User: The target is YgiT-type zinc finger domain-containing protein.

Target sequence: MKCVICKHGETKEGTTTVTFDRDGMTLVVKDVPAQVCTNCGEDYVDEHVAHEILAIAERMAKSGAQVDVRRYVPGSAMPC

Starting antibody Fv: VH: QVQLVQSGAEVKKPGASVKVSCKASGYNVTDYVINWVRQATGQGLEWMGWMSFKVDFSGYAQKFQGRVTMTRNTSISTAYMELSSLRSEDTAVYYCARLFSRYGFSYDDDDDVWGQGTTVTVSS VL: QSVLTQPPSVSAAPGQKVTISCSGSSSNGRIGPVYWYQQLPGTAPKLLIYSNSQRASGIPDRFSGSKSGTSATLGITGLQTGDEADYYCGTPLPNRLYAVVFGGGTKLTVL

Structure prediction before any mutation:
Amino acid sequence: MKCVICKHGETKEGTTTVTFDRDGMTLVVKDVPAQVCTNCGEDYVDEHVAHEILAIAERMAKSGAQVDVRRYVPGSAMPC
Amino acid sequence: QVQLVQSGAEVKKPGASVKVSCKASGYNVTDYVINWVRQATGQGLEWMGWMSFKVDFSGYAQKFQGRVTMTRNTSISTAYMELSSLRSEDTAVYYCARLFSRYGFSYDDDDDVWGQGTTVTVSS
Amino acid sequence: QSVLTQPPSVSAAPGQKVTISCSGSSSNGRIGPVYWYQQLPGTAPKLLIYSNSQRASGIPDRFSGSKSGTSATLGITGLQTGDEADYYCGTPLPNRLYAVVFGGGTKLTVL
């Protein structure tokens, strides 16, 4: 699809890594789906994906875990 | 109609804490994060962090880790920023804002909204 | 850490054009989409340009934005005395959900 940021390139499916650091807590989520612009290199994480990652971070903070490195798995934030 | 209304000016002594409130109206607060940005007199904008209404989690700028806490009360659509161990260098206007977000799909989005600012003065 | 660099000041006469640069530097060599803000004296910042080149609602077309690589430019044509303000660029940081950074600001003087 056409890049909504640079308006010149096309985005292609790819992945990115999202990191949170807060007061001694470190969460790294790998293989996060993203659309990556071939012209400007910008990546786009869908709002639903971003929400799932944020919910993972909340659960980690509540559990008291200090470091976690994981891969993104769709639907992992909330059981159905 | 979207508004962010902040609490009034504060005068504090070094070593104290300050808690600034930011009440949101005119939109569903769980759809957006709130950012906190400060500006000392004659200085530039300095991002402090973000907080979510939807999920009880916040991210802080590295400079403020350990001194800042951002919280919310979703039932009254209010965000809070508390800065501890105040120093004279913390004298600034503090803004809450609904800023640009790379991780929400809002391609035609000009929905930036800023609070009116809260002046915090730290003096001995 | 990521830094956005702006010239501290620019000036031009009424009716003229100015450009304000915003140059990025980051630990991963990238910056995200660039946003531009106008701050009139004594007021909160106001969004002018979002996503590099898109004008916010109600912003006249004499304000324009562009980005190339890690550098962005705000252009203002037909300068008016009311354009005298501080101008900031900002960008979300890559790989950090919702994290952002601002440039140091540029004071525009209309002479």
């Amino acid at each position: 699809m056409k890049c909504v940021i640079c308006k010149h390139g096309e985005t292609k499916e790819g992945t990115t890594t999202v990191t949170f650091d807060r007061d001694g807590m470190t969460l790294v989520v790998k293989d996060v789906p993203a659309q990556v612009c071939t012209n400007c290199g910008e990546d786009y994480v869908d709002e639903h994906v971003a929400h799932e990652i944020l919910a993972i971070a909340e659960r980690m903070a509540k559990s008291g875990a200090q470091v976690d490195v994981r891969r993104y798995v769709p639907g992992s934030a909330m059981p159905c | 109609q979207v508004q962010l209304v902040q609490s009034g000016a504060e005068v504090k002594k070094p070593g104290a804490s300050v808690k600034v409130s930011c009440k949101a109206s005119g939109y569903n607060v769980t759809d957006y994060v709130i950012n906190w940005v400060r500006q000392a007199t004659g200085q530039g904008l300095e991002w402090m962090g973000w907080m979510s209404f939807k999920v009880d989690f916040s991210g802080y700028a590295q400079k403020f880790q350990g001194r800042v806490t951002m919280t919310r009360n979703t039932s009254i659509s209010t965000a809070y920023m508390e800065l501890s161990s105040l120093r004279s260098e913390d004298t600034a206007v503090y803004y809450c804002a609904r800023l640009f977000s790379r991780y929400g799909f809002s391609y035609d989005d000009d929905d930036d909204v800023w609070g009116q600012g809260t002046t915090v003065t730290v003096s001995s | 850490q990521s830094v956005l660099t702006q010239p501290p000041s620019v000036s031009a006469a009424p009716g003229q054009k100015v450009t304000i640069s915003c140059s990025g530097s980051s630990s991963n060599g990238r910056i995200g989409p660039v946003y531009w803000y106008q701050q009139l004296p004594g007021t909160a910042p106001k969004l002018l340009i979002y996503s590099n080149s898109q004008r916010a609602s109600g912003i006249p077309d004499r304000f324009s934005g562009s980005k190339s690589g890690t550098s962005a430019t705000l252009g203002i044509t037909g300068l008016q005395t009311g354009d005298e303000a501080d101008y900031y660029c900002g960008t979300p940081l890559p790989n950090r959900l919702y994290a952002v950074v601002f440039g140091g600001g540029t004071k525009l003087t209309v002479l």

All structures and binding effects here are computed, not measured.

With each chain numbered sequentially, H: for heavy and L: for light, what does L:S51F + L:L97Y do?

Advisor: It comes out behind the starting design in the prediction. Originally, L:Ser51 rests against target Ile5, and L:Leu97, in CDR-L3, against target Val18 and Ala50. The variant cannot be placed reliably. The larger rings may crowd these sites, but neither swap can be blamed alone. The start remains the parent.

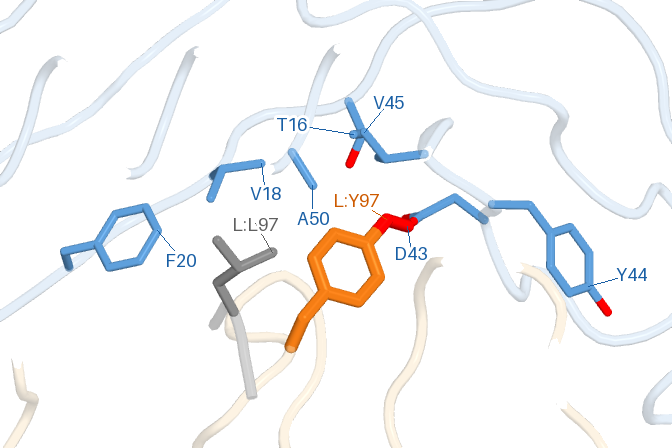
L:L97Y near target Val18, Phe20 and Ala50, with the old side chain gray, the new one orange and target residues blue. Dashes in these pictures mark polar contacts in a single prediction; a bond that most other predictions lack is treated as absent in the text.

User: What about H:Y103Q + L:S51M?

Advisor: The pair is predicted to be neutral, so the parent stays. In CDR-H3, H:Tyr103 touches target Ala50, whereas glutamine touches target Val45. L:Met51 meets target Ile5, as serine does. Contacts seem to be exchanged without net gain.

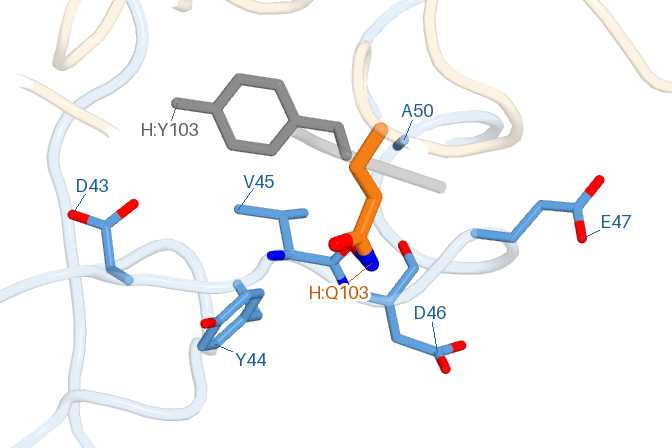
H:Y103Q beside target Val45 and Ala50.

User: How does H:F105L + L:L97Y fare?

Advisor: It is expected to reduce affinity. It removes the ring that H:Phe105 lays against target Tyr44 and again enlarges L:Leu97 beside target Val18 and Ala50. No dependable binding geometry emerges. Tyrosine at L:97 is a suspect, though both rounds containing it include another swap.

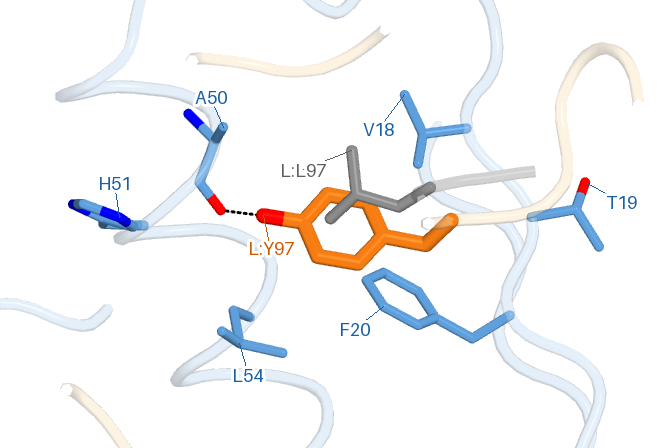
L:L97Y among target Val18, Phe20, Ala50 and Leu54.

User: And H:D56R by itself?

Advisor: This swap is predicted to be strongly deleterious. H:Asp56, in CDR-H2, lies against target Glu58, with their negative charges close together. Arginine could in principle form a salt bridge there, yet the variant's position on the target becomes uncertain. The contacts do not explain why.

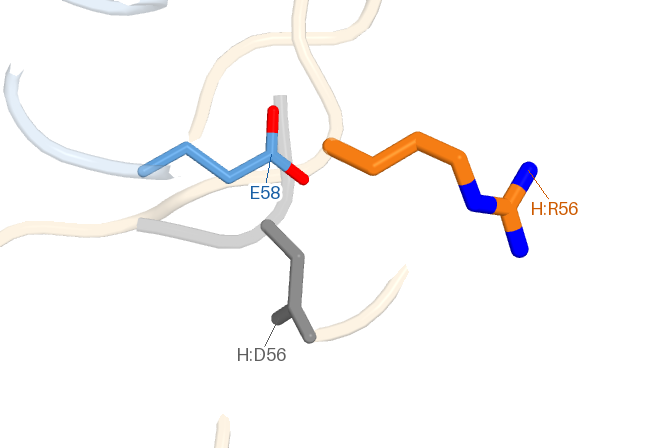
H:D56R next to target Glu58.

User: What happens with H:V55K + L:N95Y?

Advisor: It comes out far behind in the prediction. In the parent, H:Val55 nestles against target Leu54 and Glu58, while L:Asn95 hydrogen-bonds to target Thr16 and, backbone to backbone, to target Thr19. The variant has no trustworthy placement. A charge beside the target's leucine could be costly, as could losing asparagine's polar geometry.

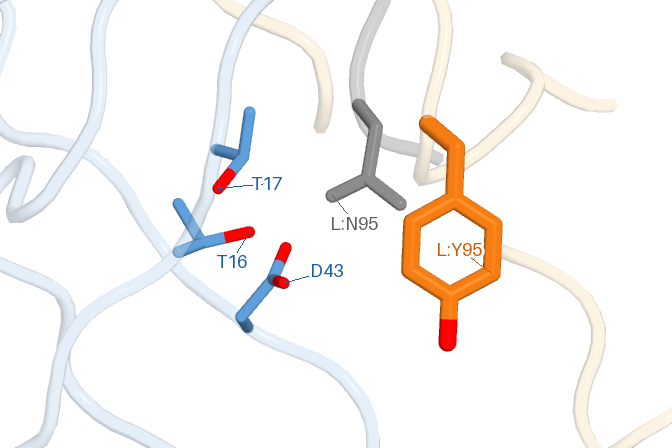
L:N95Y overlaid on the parent's pose, near target Thr16, Thr17 and Asp43.

User: What does L:R30L + L:N95D do?

Advisor: Affinity is expected to fall. L:Arg30 only grazes target Gly41, while L:Asn95 bonds to target Thr16 and Thr19. Aspartate keeps asparagine's shape but adds a charge and lacks its side-chain hydrogen-bond donor. That may matter, although the modelled complex is too uncertain to show new contacts or separate the swaps.

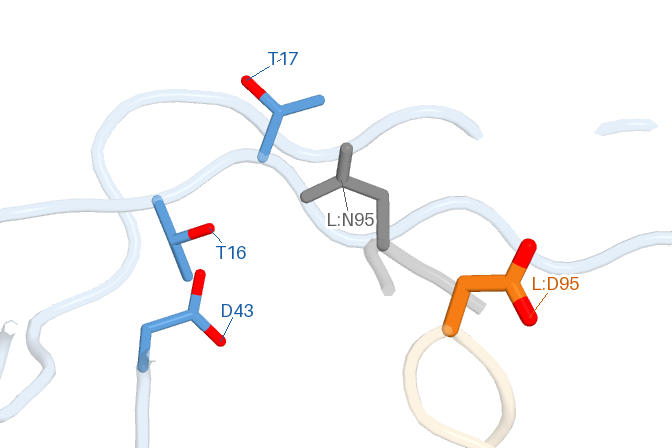
L:N95D with target Thr16, Thr17 and Asp43.

User: How about H:D56R + H:Y103V?

Advisor: The prediction puts it far behind, so the start is still the parent. The swaps replace side chains touching target Glu58 and Ala50, respectively, and leave no credible arrangement of the complex. Since H:D56R alone carries a large penalty, this round says little about valine.

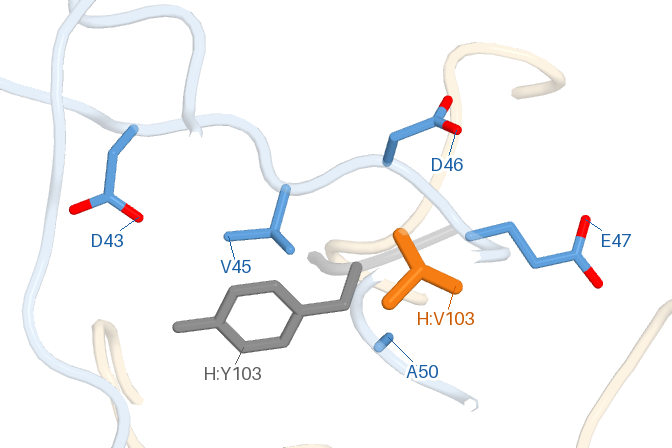
H:Y103V near target Val45, Glu47 and Ala50.

User: What comes of H:K54Y + L:Q54N?

Advisor: It is expected to enhance affinity and becomes the parent. H:Lys54 touches target His51, while tyrosine reaches both His51 and Leu54 on that helix. L:Gln54 only brushes target Lys7, whereas asparagine settles against target Cys6.

Elsewhere, the H:Ser58 backbone bonds to target Arg22, L:Tyr35 bonds to target Glu42, and L:Tyr50 meets target Ile5, although L:Leu97 leaves target Ala50. A broad ring plausibly covers the helix better than lysine, but the gain belongs to the pair.

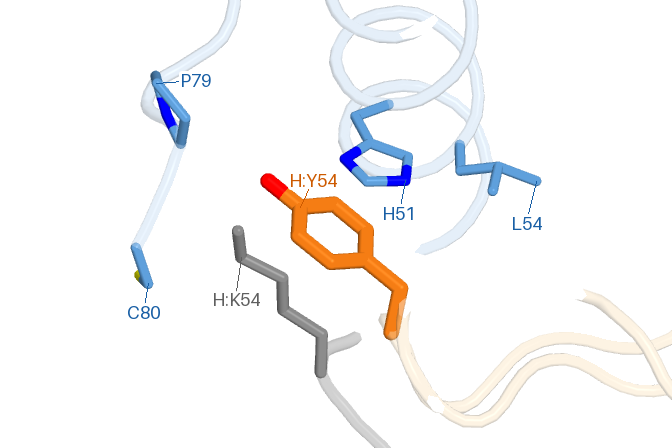
H:K54Y beside target His51, Leu54 and Cys80.

User: What does L:L97A do on that background?

Advisor: It comes out ahead in the prediction and is carried forward. Leucine leans on target Val18 and Phe20. Alanine keeps the Phe20 contact and forms a backbone hydrogen bond with target Thr19, which L:Asn95 gives up. H:Arg102 also gains a backbone bond to target Val45. A small side chain may let the loop sit closer to the target strand, which would also fit the setbacks with tyrosine here.

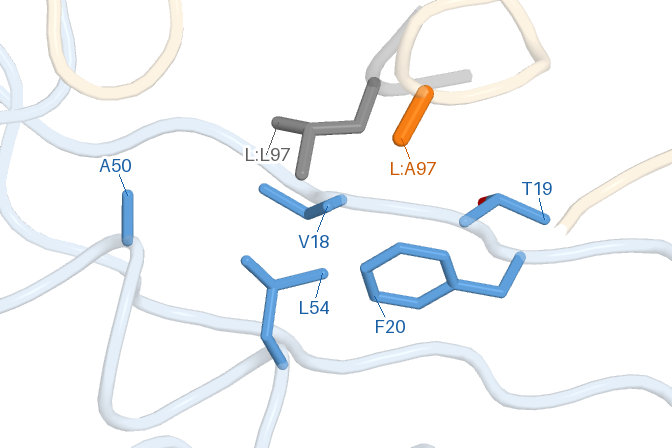
L:L97A alongside target Val18, Thr19 and Phe20.

User: And H:Y54N + H:G104P?

Advisor: A large loss of affinity is predicted. H:Tyr54 lies against target His51, which asparagine scarcely reaches. H:Gly104 pairs its backbone with target Val45, but proline, lacking an amide hydrogen, makes only glancing contact. H:Arg102 loses its bond to Val45 too. Reduced helix coverage and disrupted backbone pairing could both contribute.

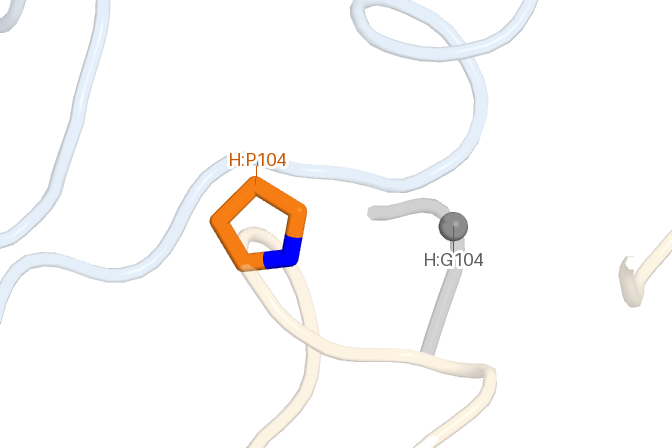
H:G104P with the parent overlaid on the new pose and no target residue close enough to draw.

User: What is the effect of H:D56G + L:P92Q?

Advisor: It is predicted to be highly deleterious. The backbone hydrogen bond from H:Asp56 to target Glu58 disappears with glycine, and neither residue at L:92 touches the target consistently. The binder shifts, and L:Asn54 loses its bond to target Cys6. Adding glycine and removing proline might each loosen a loop.

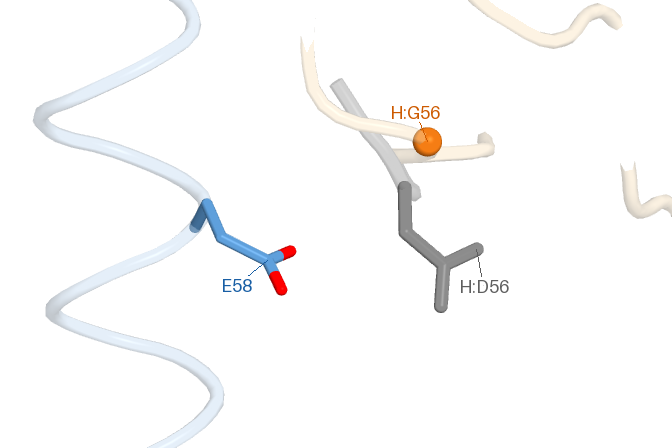
H:D56G near target Glu58.

User: How does H:Y54E + H:R102K compare?

Advisor: It falls behind the parent in the prediction. H:Glu54 still touches target His51 and adds a hydrogen bond to it. H:Lys102, however, trades arginine's salt bridges to target Glu42 and Asp43, and its backbone bond to target Val45, for a salt bridge to target Glu47. Arginine's broad charged group may span the neighboring acids better, though its effect is not isolated.

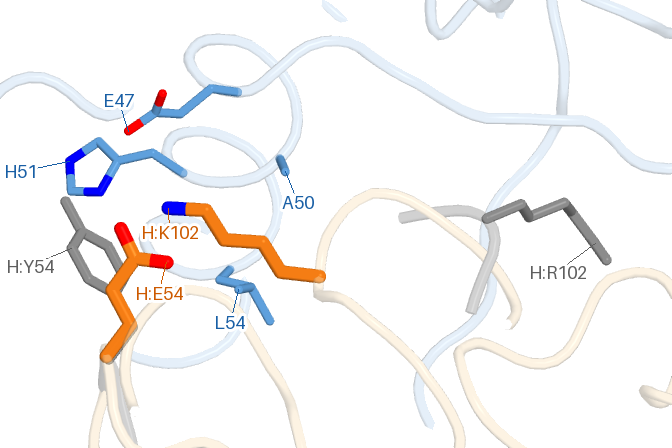
H:Y54E + H:R102K near target Glu47 and His51, with the parent overlaid on the new pose.

User: What about H:S58A + L:V100Y?

Advisor: This pair is predicted to be beneficial, and both swaps join the parent. H:Ser58 by now hardly meets target Arg22, whereas alanine hydrogen-bonds to it through the backbone. Neither valine nor tyrosine at L:100 makes lasting target contact. L:Pro33 gains packing with target Ile5 and L:Asn54 with target Lys7, while H:Arg102 loses packing with target Asp43. Either swap might help indirectly by positioning a loop.

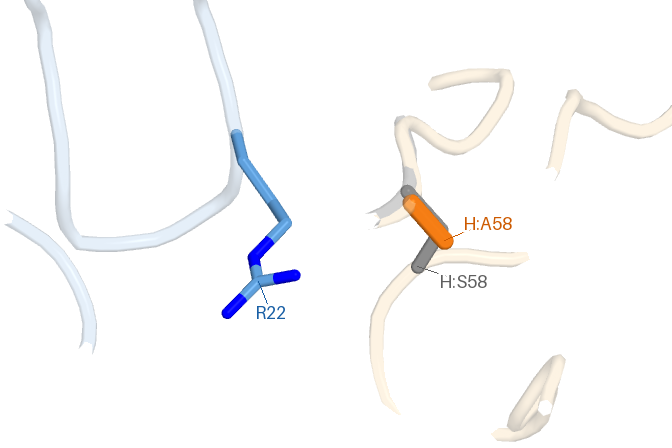
H:S58A beside target Arg22.

User: What does H:W50T do?

Advisor: It is expected to reduce affinity sharply. H:Trp50 spans target Phe20 on a strand and Leu54 on a helix, and threonine holds neither. H:Phe105 picks up target Ala50 and Leu54, but H:Arg102 and H:Tyr103 lose contacts with target Val45. The large ring probably fills a hydrophobic patch that threonine cannot cover.

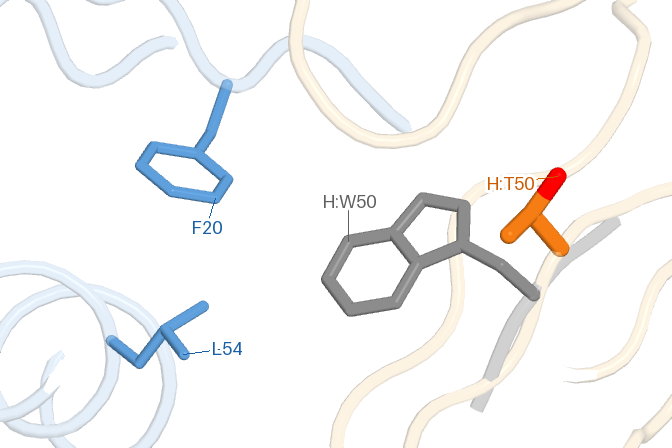
H:W50T with target Phe20 and Leu54.

User: And H:D56E?

Advisor: It comes out level in the prediction, so aspartate stays. Both acids make a backbone hydrogen bond to target Glu58 and sit near its like charge, suggesting that the extra length changes little.

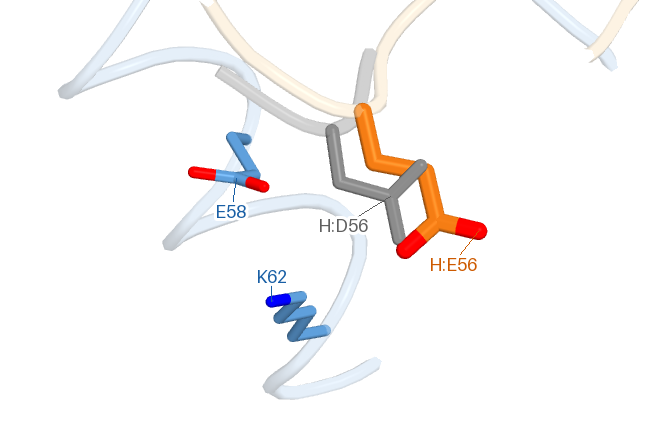
H:D56E near target Glu58 and Lys62.

User: Which design ranks best overall, and what does this target want from a binder?

Advisor: The best carries H:K54Y + H:S58A + L:Q54N + L:L97A + L:V100Y. It comes out far ahead of the start in the prediction, with moderate confidence in its interface.

Its sequence: VH: QVQLVQSGAEVKKPGASVKVSCKASGYNVTDYVINWVRQATGQGLEWMGWMSFYVDFAGYAQKFQGRVTMTRNTSISTAYMELSSLRSEDTAVYYCARLFSRYGFSYDDDDDVWGQGTTVTVSS VL: QSVLTQPPSVSAAPGQKVTISCSGSSSNGRIGPVYWYQQLPGTAPKLLIYSNSNRASGIPDRFSGSKSGTSATLGITGLQTGDEADYYCGTPLPNRAYAYVFGGGTKLTVL

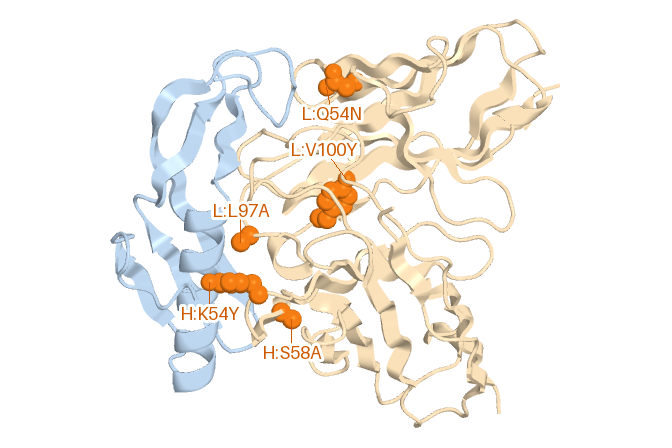
The whole final complex, with the target pale blue, the binder pale orange and side chains that differ from the start as orange spheres.

The predictions favor aromatic cover over target Phe20 and Leu54. The clearest case is H:Trp50, joined by L:Tyr98 and by H:Phe57, which reaches from target Phe20 to Ala61. H:Tyr54 extends this cover to target His51, though its support comes from paired swaps.

They also favor backbone pairing with the target's strands, through small L:Ala97 at target Thr19 and through H:Arg102 and H:Gly104 at target Val45. That arginine also supplies positive charge for target Glu42 and Asp43. At H:56, either acid is accepted despite nearby target Glu58.

The clearest things to avoid are shrinking H:Trp50 to threonine and placing arginine at H:56. Paired swaps add less certain warnings against tyrosine at L:97, proline at H:104, glycine at H:56, lysine at H:55 or H:102, and replacing H:Tyr54 or L:Asn95.